# Replacements in a minibinder against a bacterial P-II family nitrogen regulator

The target is a bacterial P-II family nitrogen regulator.

Target sequence: MKEIKAYIRVEKAVDVLRALDEAGIDGVTLIDVMGMGTLADPQQTKYSIEYVEKYSRISKLEVVCRDEDVHKIVETIRKAAYTGLKGDGMIYVSPVDMVVKIRTGAQGEAALS

Starting minibinder: SELEEEEEELIEEAKEAMEDWDPNEPPTKEIIKLASQIMKVMKKLGESENGHKDVRAGGKEIVIFNKFN

The predicted pose of the binder on its target:
Amino acid sequence: MKEIKAYIRVEKAVDVLRALDEAGIDGVTLIDVMGMGTLADPQQTKYSIEYVEKYSRISKLEVVCRDEDVHKIVETIRKAAYTGLKGDGMIYVSPVDMVVKIRTGAQGEAALS
Amino acid sequence: SELEEEEEELIEEAKEAMEDWDPNEPPTKEIIKLASQIMKVMKKLGESENGHKDVRAGGKEIVIFNKFN
């Protein structure tokens, strides 16, 4: 099982959510966060001479899925978030050792359904 | 390690600084300073250029990137 985290342009968040919904992907969460470091959204980026070089608001999207669904979900997010310009974002995929559904106690892939 | 402990301390300071921060406003000077210090420690620890650190407090979140394109 994998967790997919995507950090994308705020302006693309709705398009990405819609694309995932149309692909039948459930359990997606999304929040806005402040991204800091060498972020490449120049319209919302402010330089700091003494500290972090850039900051801007970005959207963080999270979903847990089966290993076999990772490629489909990653490509769905990538295509919907794409502009071709610096600052399009990053997608991270990490292993998830255990998933438990609180309501039922179901574990692993059974917890996703 | 001593660097891992420094990172944890800086993260806790950042969480405290975030308590009074309105996330609809730019980060404060204190948050920016702490994020820069965390990023320097991440680099010393040899974390990937594409690495990131999520810092969460009180329903607020910042994400510190080593490199983000």

All structures and binding effects here are computed rather than measured, so they may be mistaken.

## D54E

On the binder's first strand, D54 forms salt bridges with target K5 and K60 and a hydrogen bond with target Y7. The predicted binding call for D54E is no change. Glutamate keeps the same partners, suggesting that the site accepts an acid of either length. The starting sequence remains the parent, meaning the best design so far, on which the next is built.

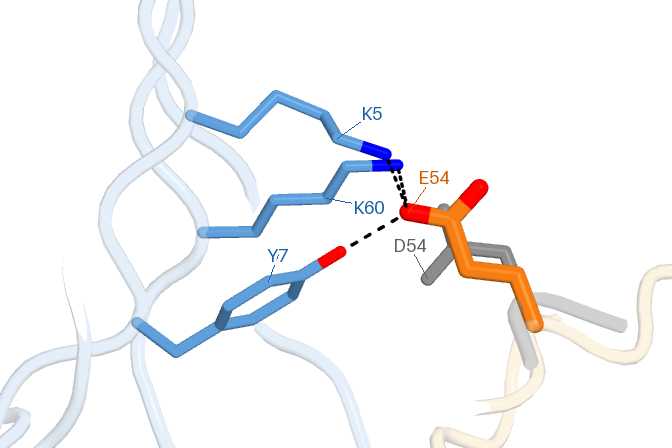
D54E beside target K5, Y7 and K60, with the old side chain gray, the new one orange and target residues blue. Here and below, any dashes link polar atoms that lie close in one sampled model; the text follows the consensus of the predictions, so the two can differ.

## I32F and N50V

Binder I32, on the second helix, rests against target M36, V52 and Y55. Loop residue N50 touches target M90 and makes a backbone hydrogen bond to Y92. After I32F and N50V, the binder is expected to bind much as before.

F32 trades target V52 for E53, while V50 keeps the old contacts, probably because a backbone bond needs no particular side chain. Neither replacement is kept.

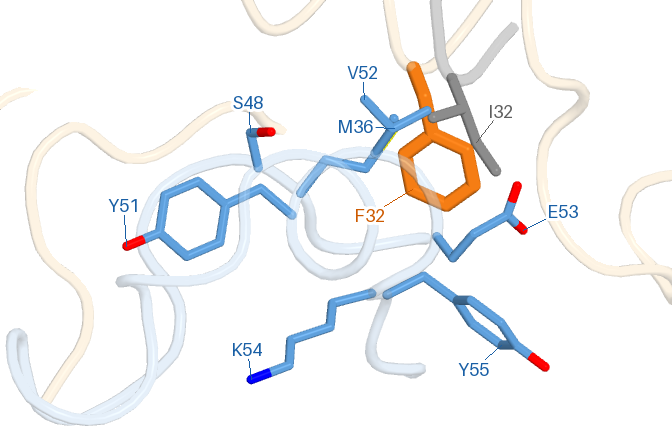
I32F among target M36, V52, E53 and Y55.

## M39E and K67N

The binder's M39, on the second helix, lies against target G37, and its loop residue K67 grazes target T38. In the model, M39E with K67N seems to leave affinity intact.

E39 adds hydrogen bonds to target T38, while N67 stays peripheral. The cost of taking a carboxylate out of water may cancel the benefit of those bonds. The parent stays.

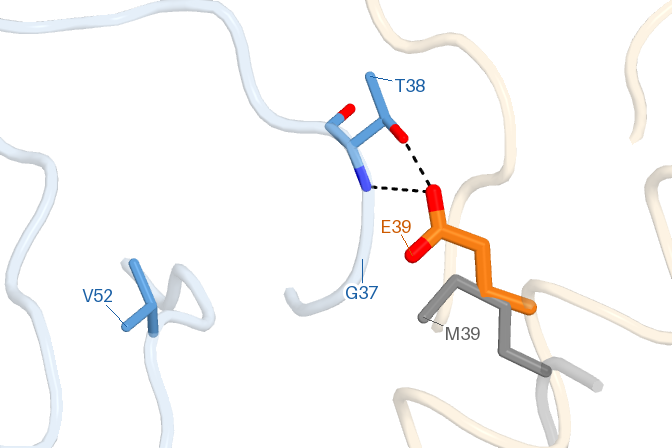
M39E near target G37, T38 and V52.

## P27W

Binder P27 sits in a loop, nestled against target M34, M36 and Y55. With P27W, predicted binding weakens sharply. No reliable bound arrangement emerges, so there are no new contacts to inspect. Tryptophan may fit this patch poorly, or the loop may need proline's rigidity. P27 stays.

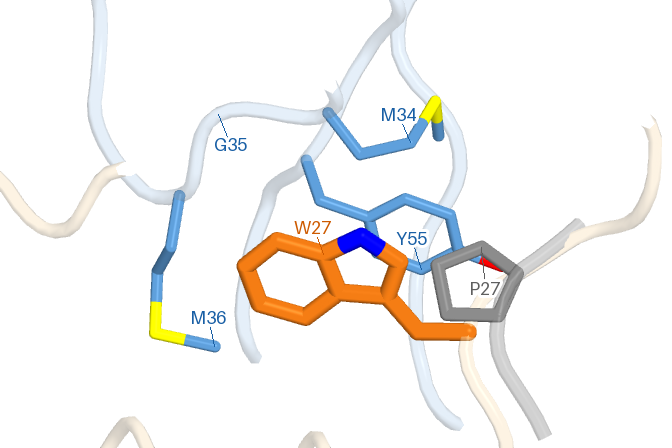
P27W with target M34, M36 and Y55.

## N66I and N69Q

In the binder's tail, N66 only brushes target T38, and N69 skims the target's K86, G87, G89 and M90. The computed call for N66I with N69Q is a gain in binding.

I66 makes a backbone hydrogen bond to target T38, Q69 remains in light contact, and binder F68 now reaches target I58 and G87. The tail may be better seated, though either replacement could be responsible. This design becomes the parent.

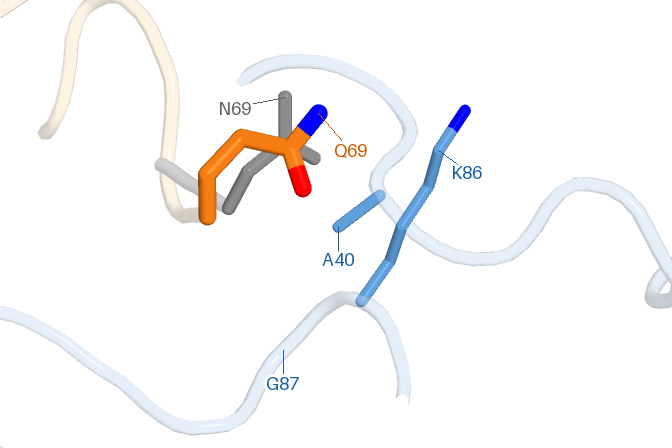
N69Q near target A40, K86 and G87.

## I32L and I62W

In this parent, binder I32 touches target M36 and Y55, and I62 meets the same M36 from the binder's second strand. After I32L and I62W, the binder is predicted to bind far more loosely.

The model cannot place it with any certainty. Since position 32 tolerates phenylalanine, crowding by W62 is the likelier cause, but the pair does not isolate it. Both are dropped.

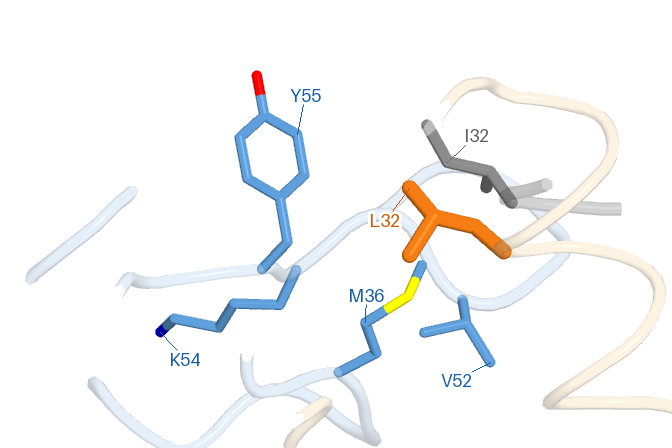
I32L laid onto the parent's pose, beside target M36, V52 and Y55.

## I31W and F68L

Binder I31 leans on target M36 from the second helix, while F68 in the tail contacts target Y7, I58, G87, G89 and M90. Together, I31W and F68L seem to diminish predicted affinity greatly.

No convincing complex results. Tryptophan could overfill the space by target M36, leucine could leave the phenylalanine's site underfilled, or both. The parent is unchanged.

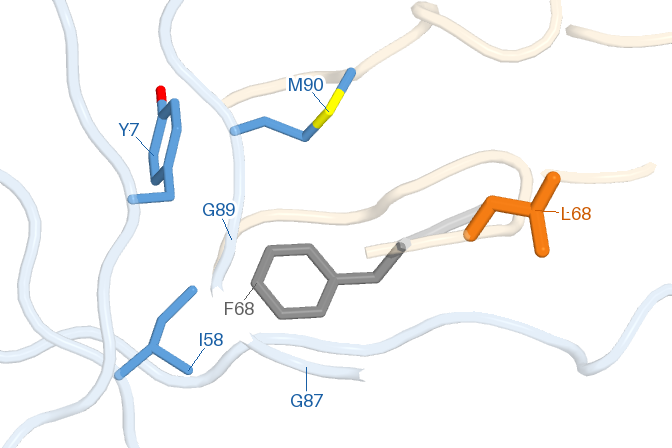
F68L among target Y7, I58, G87, G89 and M90.

## E25D and I62A

Binder loop residue E25 hardly reaches target M34, whereas I62 sits against target M36. With E25D and I62A, modelled binding weakens severely.

The binder's position becomes uncertain. Alanine removes most of a hydrophobic side chain, a plausible cause, although E25D could also disturb its loop. Neither carries forward.

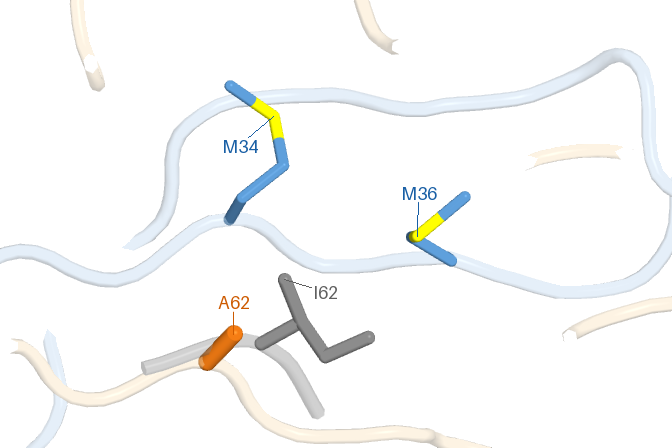
I62A overlaid on the parent's pose, with target M34 and M36.

## P27D

This design puts aspartate in place of the binder proline that meets target M34, M36 and Y55. The predicted call for P27D is a large loss of binding.

There is no dependable complex to examine. A small acid and a large aromatic both fare badly here, suggesting that proline's compact nonpolar ring or its backbone constraint matters. The parent keeps P27.

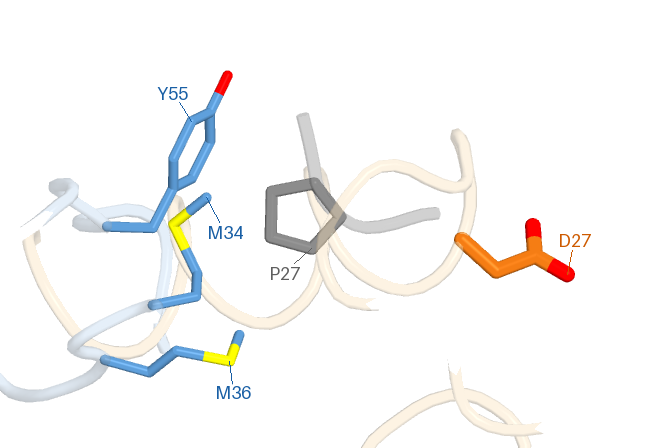
P27D laid onto the parent's pose, beside target M34, M36 and Y55.

## A35V and H52W

Binder A35 touches target M36 from the second helix. H52, on the first strand, hydrogen-bonds to target K5 and lies against Y7 and Y92. After A35V and H52W, the binder is expected to bind much more loosely.

V35 still meets target M36, and W52 touches target K5, Y7 and Y92 but lacks the hydrogen bond. Binder N50 also loses its bond to target Y92, and binder I32 and F68 slip off target Y55 and I58, respectively. Extra bulk at either site may shift the interface, and both replacements are discarded.

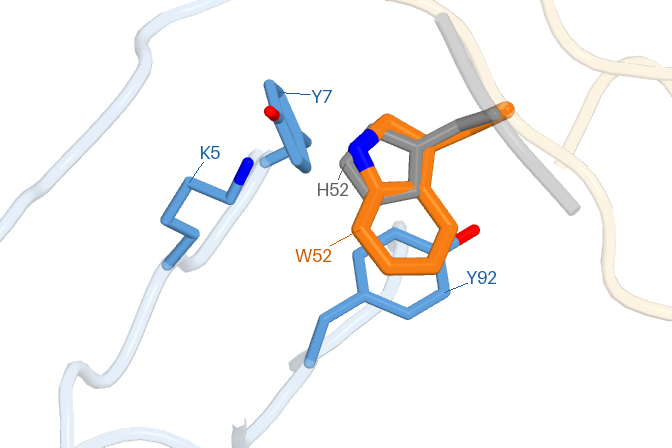
H52W with target K5, Y7 and Y92.

## P23M

Binder loop residue P23 makes a backbone hydrogen bond to target R57. P23M seems to enhance affinity in the prediction.

Methionine preserves that bond and adds packing against target D32 and V33. Its long, flexible side chain probably covers surface that proline cannot reach. M23 joins the parent.

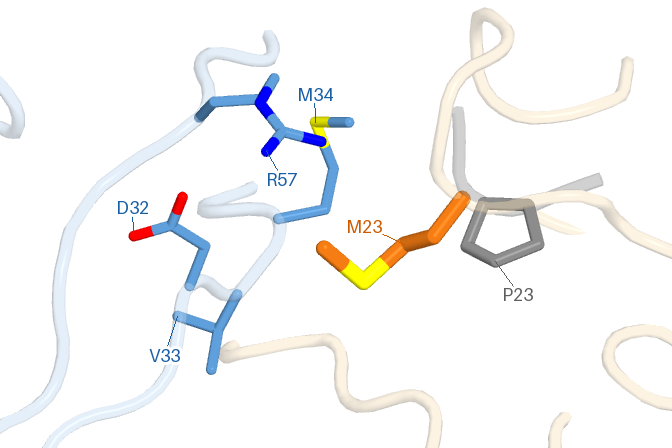
P23M alongside target D32, V33, M34 and R57.

## M39I and K67L

Binder M39 rests on target G37, and K67 sits at the fringe of target T38. With M39I and K67L, computed binding weakens drastically.

The model finds no trustworthy placement, and the parent's sparse contacts here do not explain why. Both positions accept polar substitutes, so branching in the helix or a greasy residue in the tail might be at fault. The parent stands.

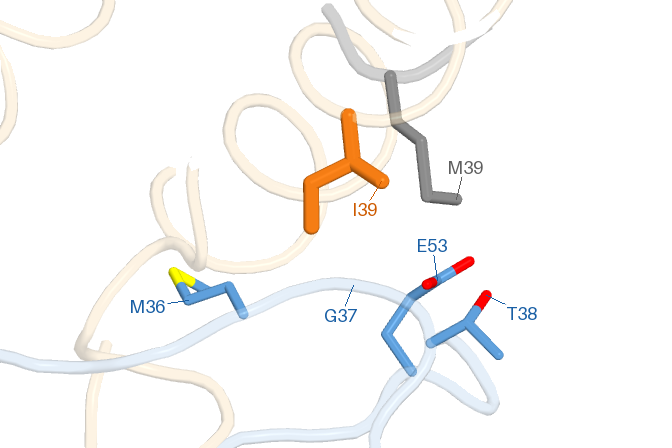
M39I overlaid on the parent's pose, near target M36, G37 and T38.

## I64V and K67L

Binder I64, on the second strand, has only glancing contact with target M36, as K67 does with target T38. The modelled call for I64V with K67L is a large loss of binding.

Again the complex is unresolved. K67L is common to this design and the previous one, which suggests, without proving, that position 67 prefers a polar residue. Neither replacement is retained.

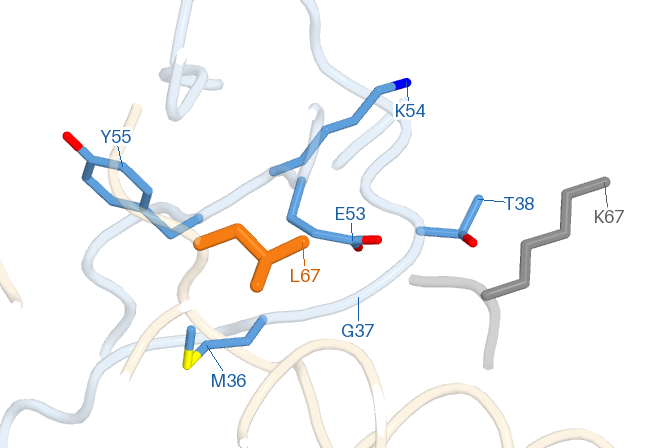
K67L laid onto the parent's pose, near target G37, T38 and K54.

## M39I and N50D

Binder M39 contacts target G37, while N50 touches target M90 and bonds through its backbone to Y92. After M39I and N50D, the binder is predicted to bind tighter.

I39 only skims the target, and D50 keeps the bond to target Y92 but leaves M90. Elsewhere, binder N24 gains a hydrogen bond to target R57. The local contacts do not account for the gain, and neither replacement can be credited alone. Isoleucine is evidently acceptable here, which adds to the suspicion around K67L. Both replacements enter the parent.

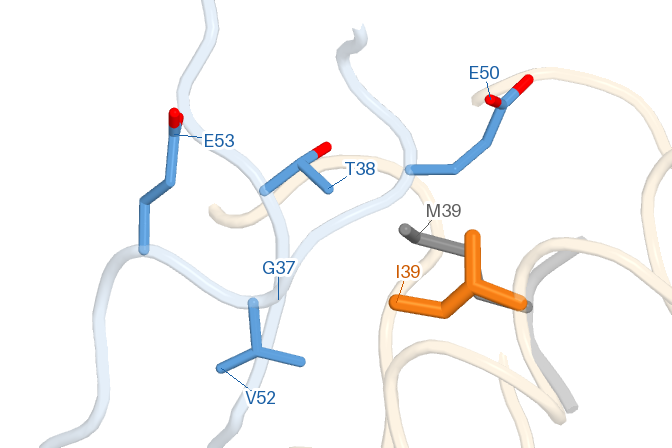
M39I near target G37, T38, E50 and V52.

## V63Y

On the binder's second strand, V63 pairs backbone to backbone with target M34 and M36, and its side chain meets target Y7. V63Y seems to diminish computed affinity severely.

No credible bound structure appears. Valine suits a strand, and the much larger tyrosine may push the paired backbones apart. V63 stays.

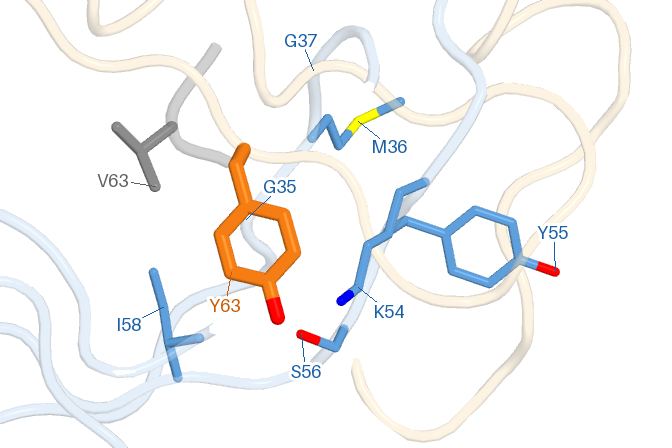
V63Y overlaid on the parent's pose, among target G35, M36, Y55 and I58.

## I39M and E61K

Binder I39 lightly contacts target G37, T38, E50 and V52. On the second strand, E61 touches target V33, pairs with the backbone of M34 and forms a salt bridge with K60. With I39M and E61K, predicted binding weakens greatly.

The binder has no well-defined placement. Earlier parents carry M39 without trouble, so the likelier cause is E61K, which sets a positive charge beside target K60. Both are rejected.

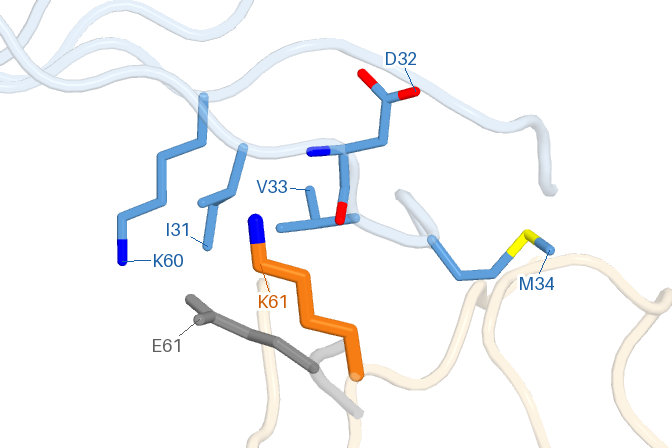
E61K laid onto the parent's pose, beside target V33, M34 and K60.

## The resulting binder

The best design combines P23M, M39I, N50D, N66I and N69Q. It is predicted to bind far better than the start, and its interface is modelled with confidence.

Final sequence: SELEEEEEELIEEAKEAMEDWDMNEPPTKEIIKLASQIIKVMKKLGESEDGHKDVRAGGKEIVIFIKFQ

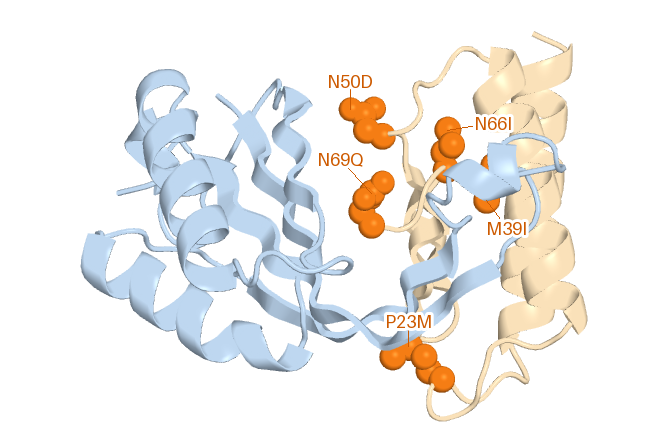
The whole final complex, with the target pale blue, the binder pale orange and side chains that differ from the start as orange spheres.

## What this target wants

The predictions favor a binder strand that pairs with the target backbone at M34 and M36, through binder E61, V63 and F65. Around target M36 they favor small to medium nonpolar side chains, supplied by binder P27, I31, A35 and I62. Neighboring position 32 also accepts phenylalanine.

Target K5 and K60 call for acidic or hydrogen-bonding partners: either acid at binder position 54, glutamate at 61 and histidine at 52. At the edges, the models favor methionine at binder position 23, reaching target V33, and a tail carrying I66, F68 and Q69, whose backbone bonds to target T38 and G87. Binder I39 and D50 are favored as a pair, for reasons that remain unclear.

The clearest things to avoid in the binder are tryptophan or aspartate at 27 and tyrosine at 63. With less certainty, because the replacements come in pairs, the predictions also favor avoiding extra bulk at 31, 35 and 52, a large size change at 62, lysine at 61 and leucine at 67 or 68.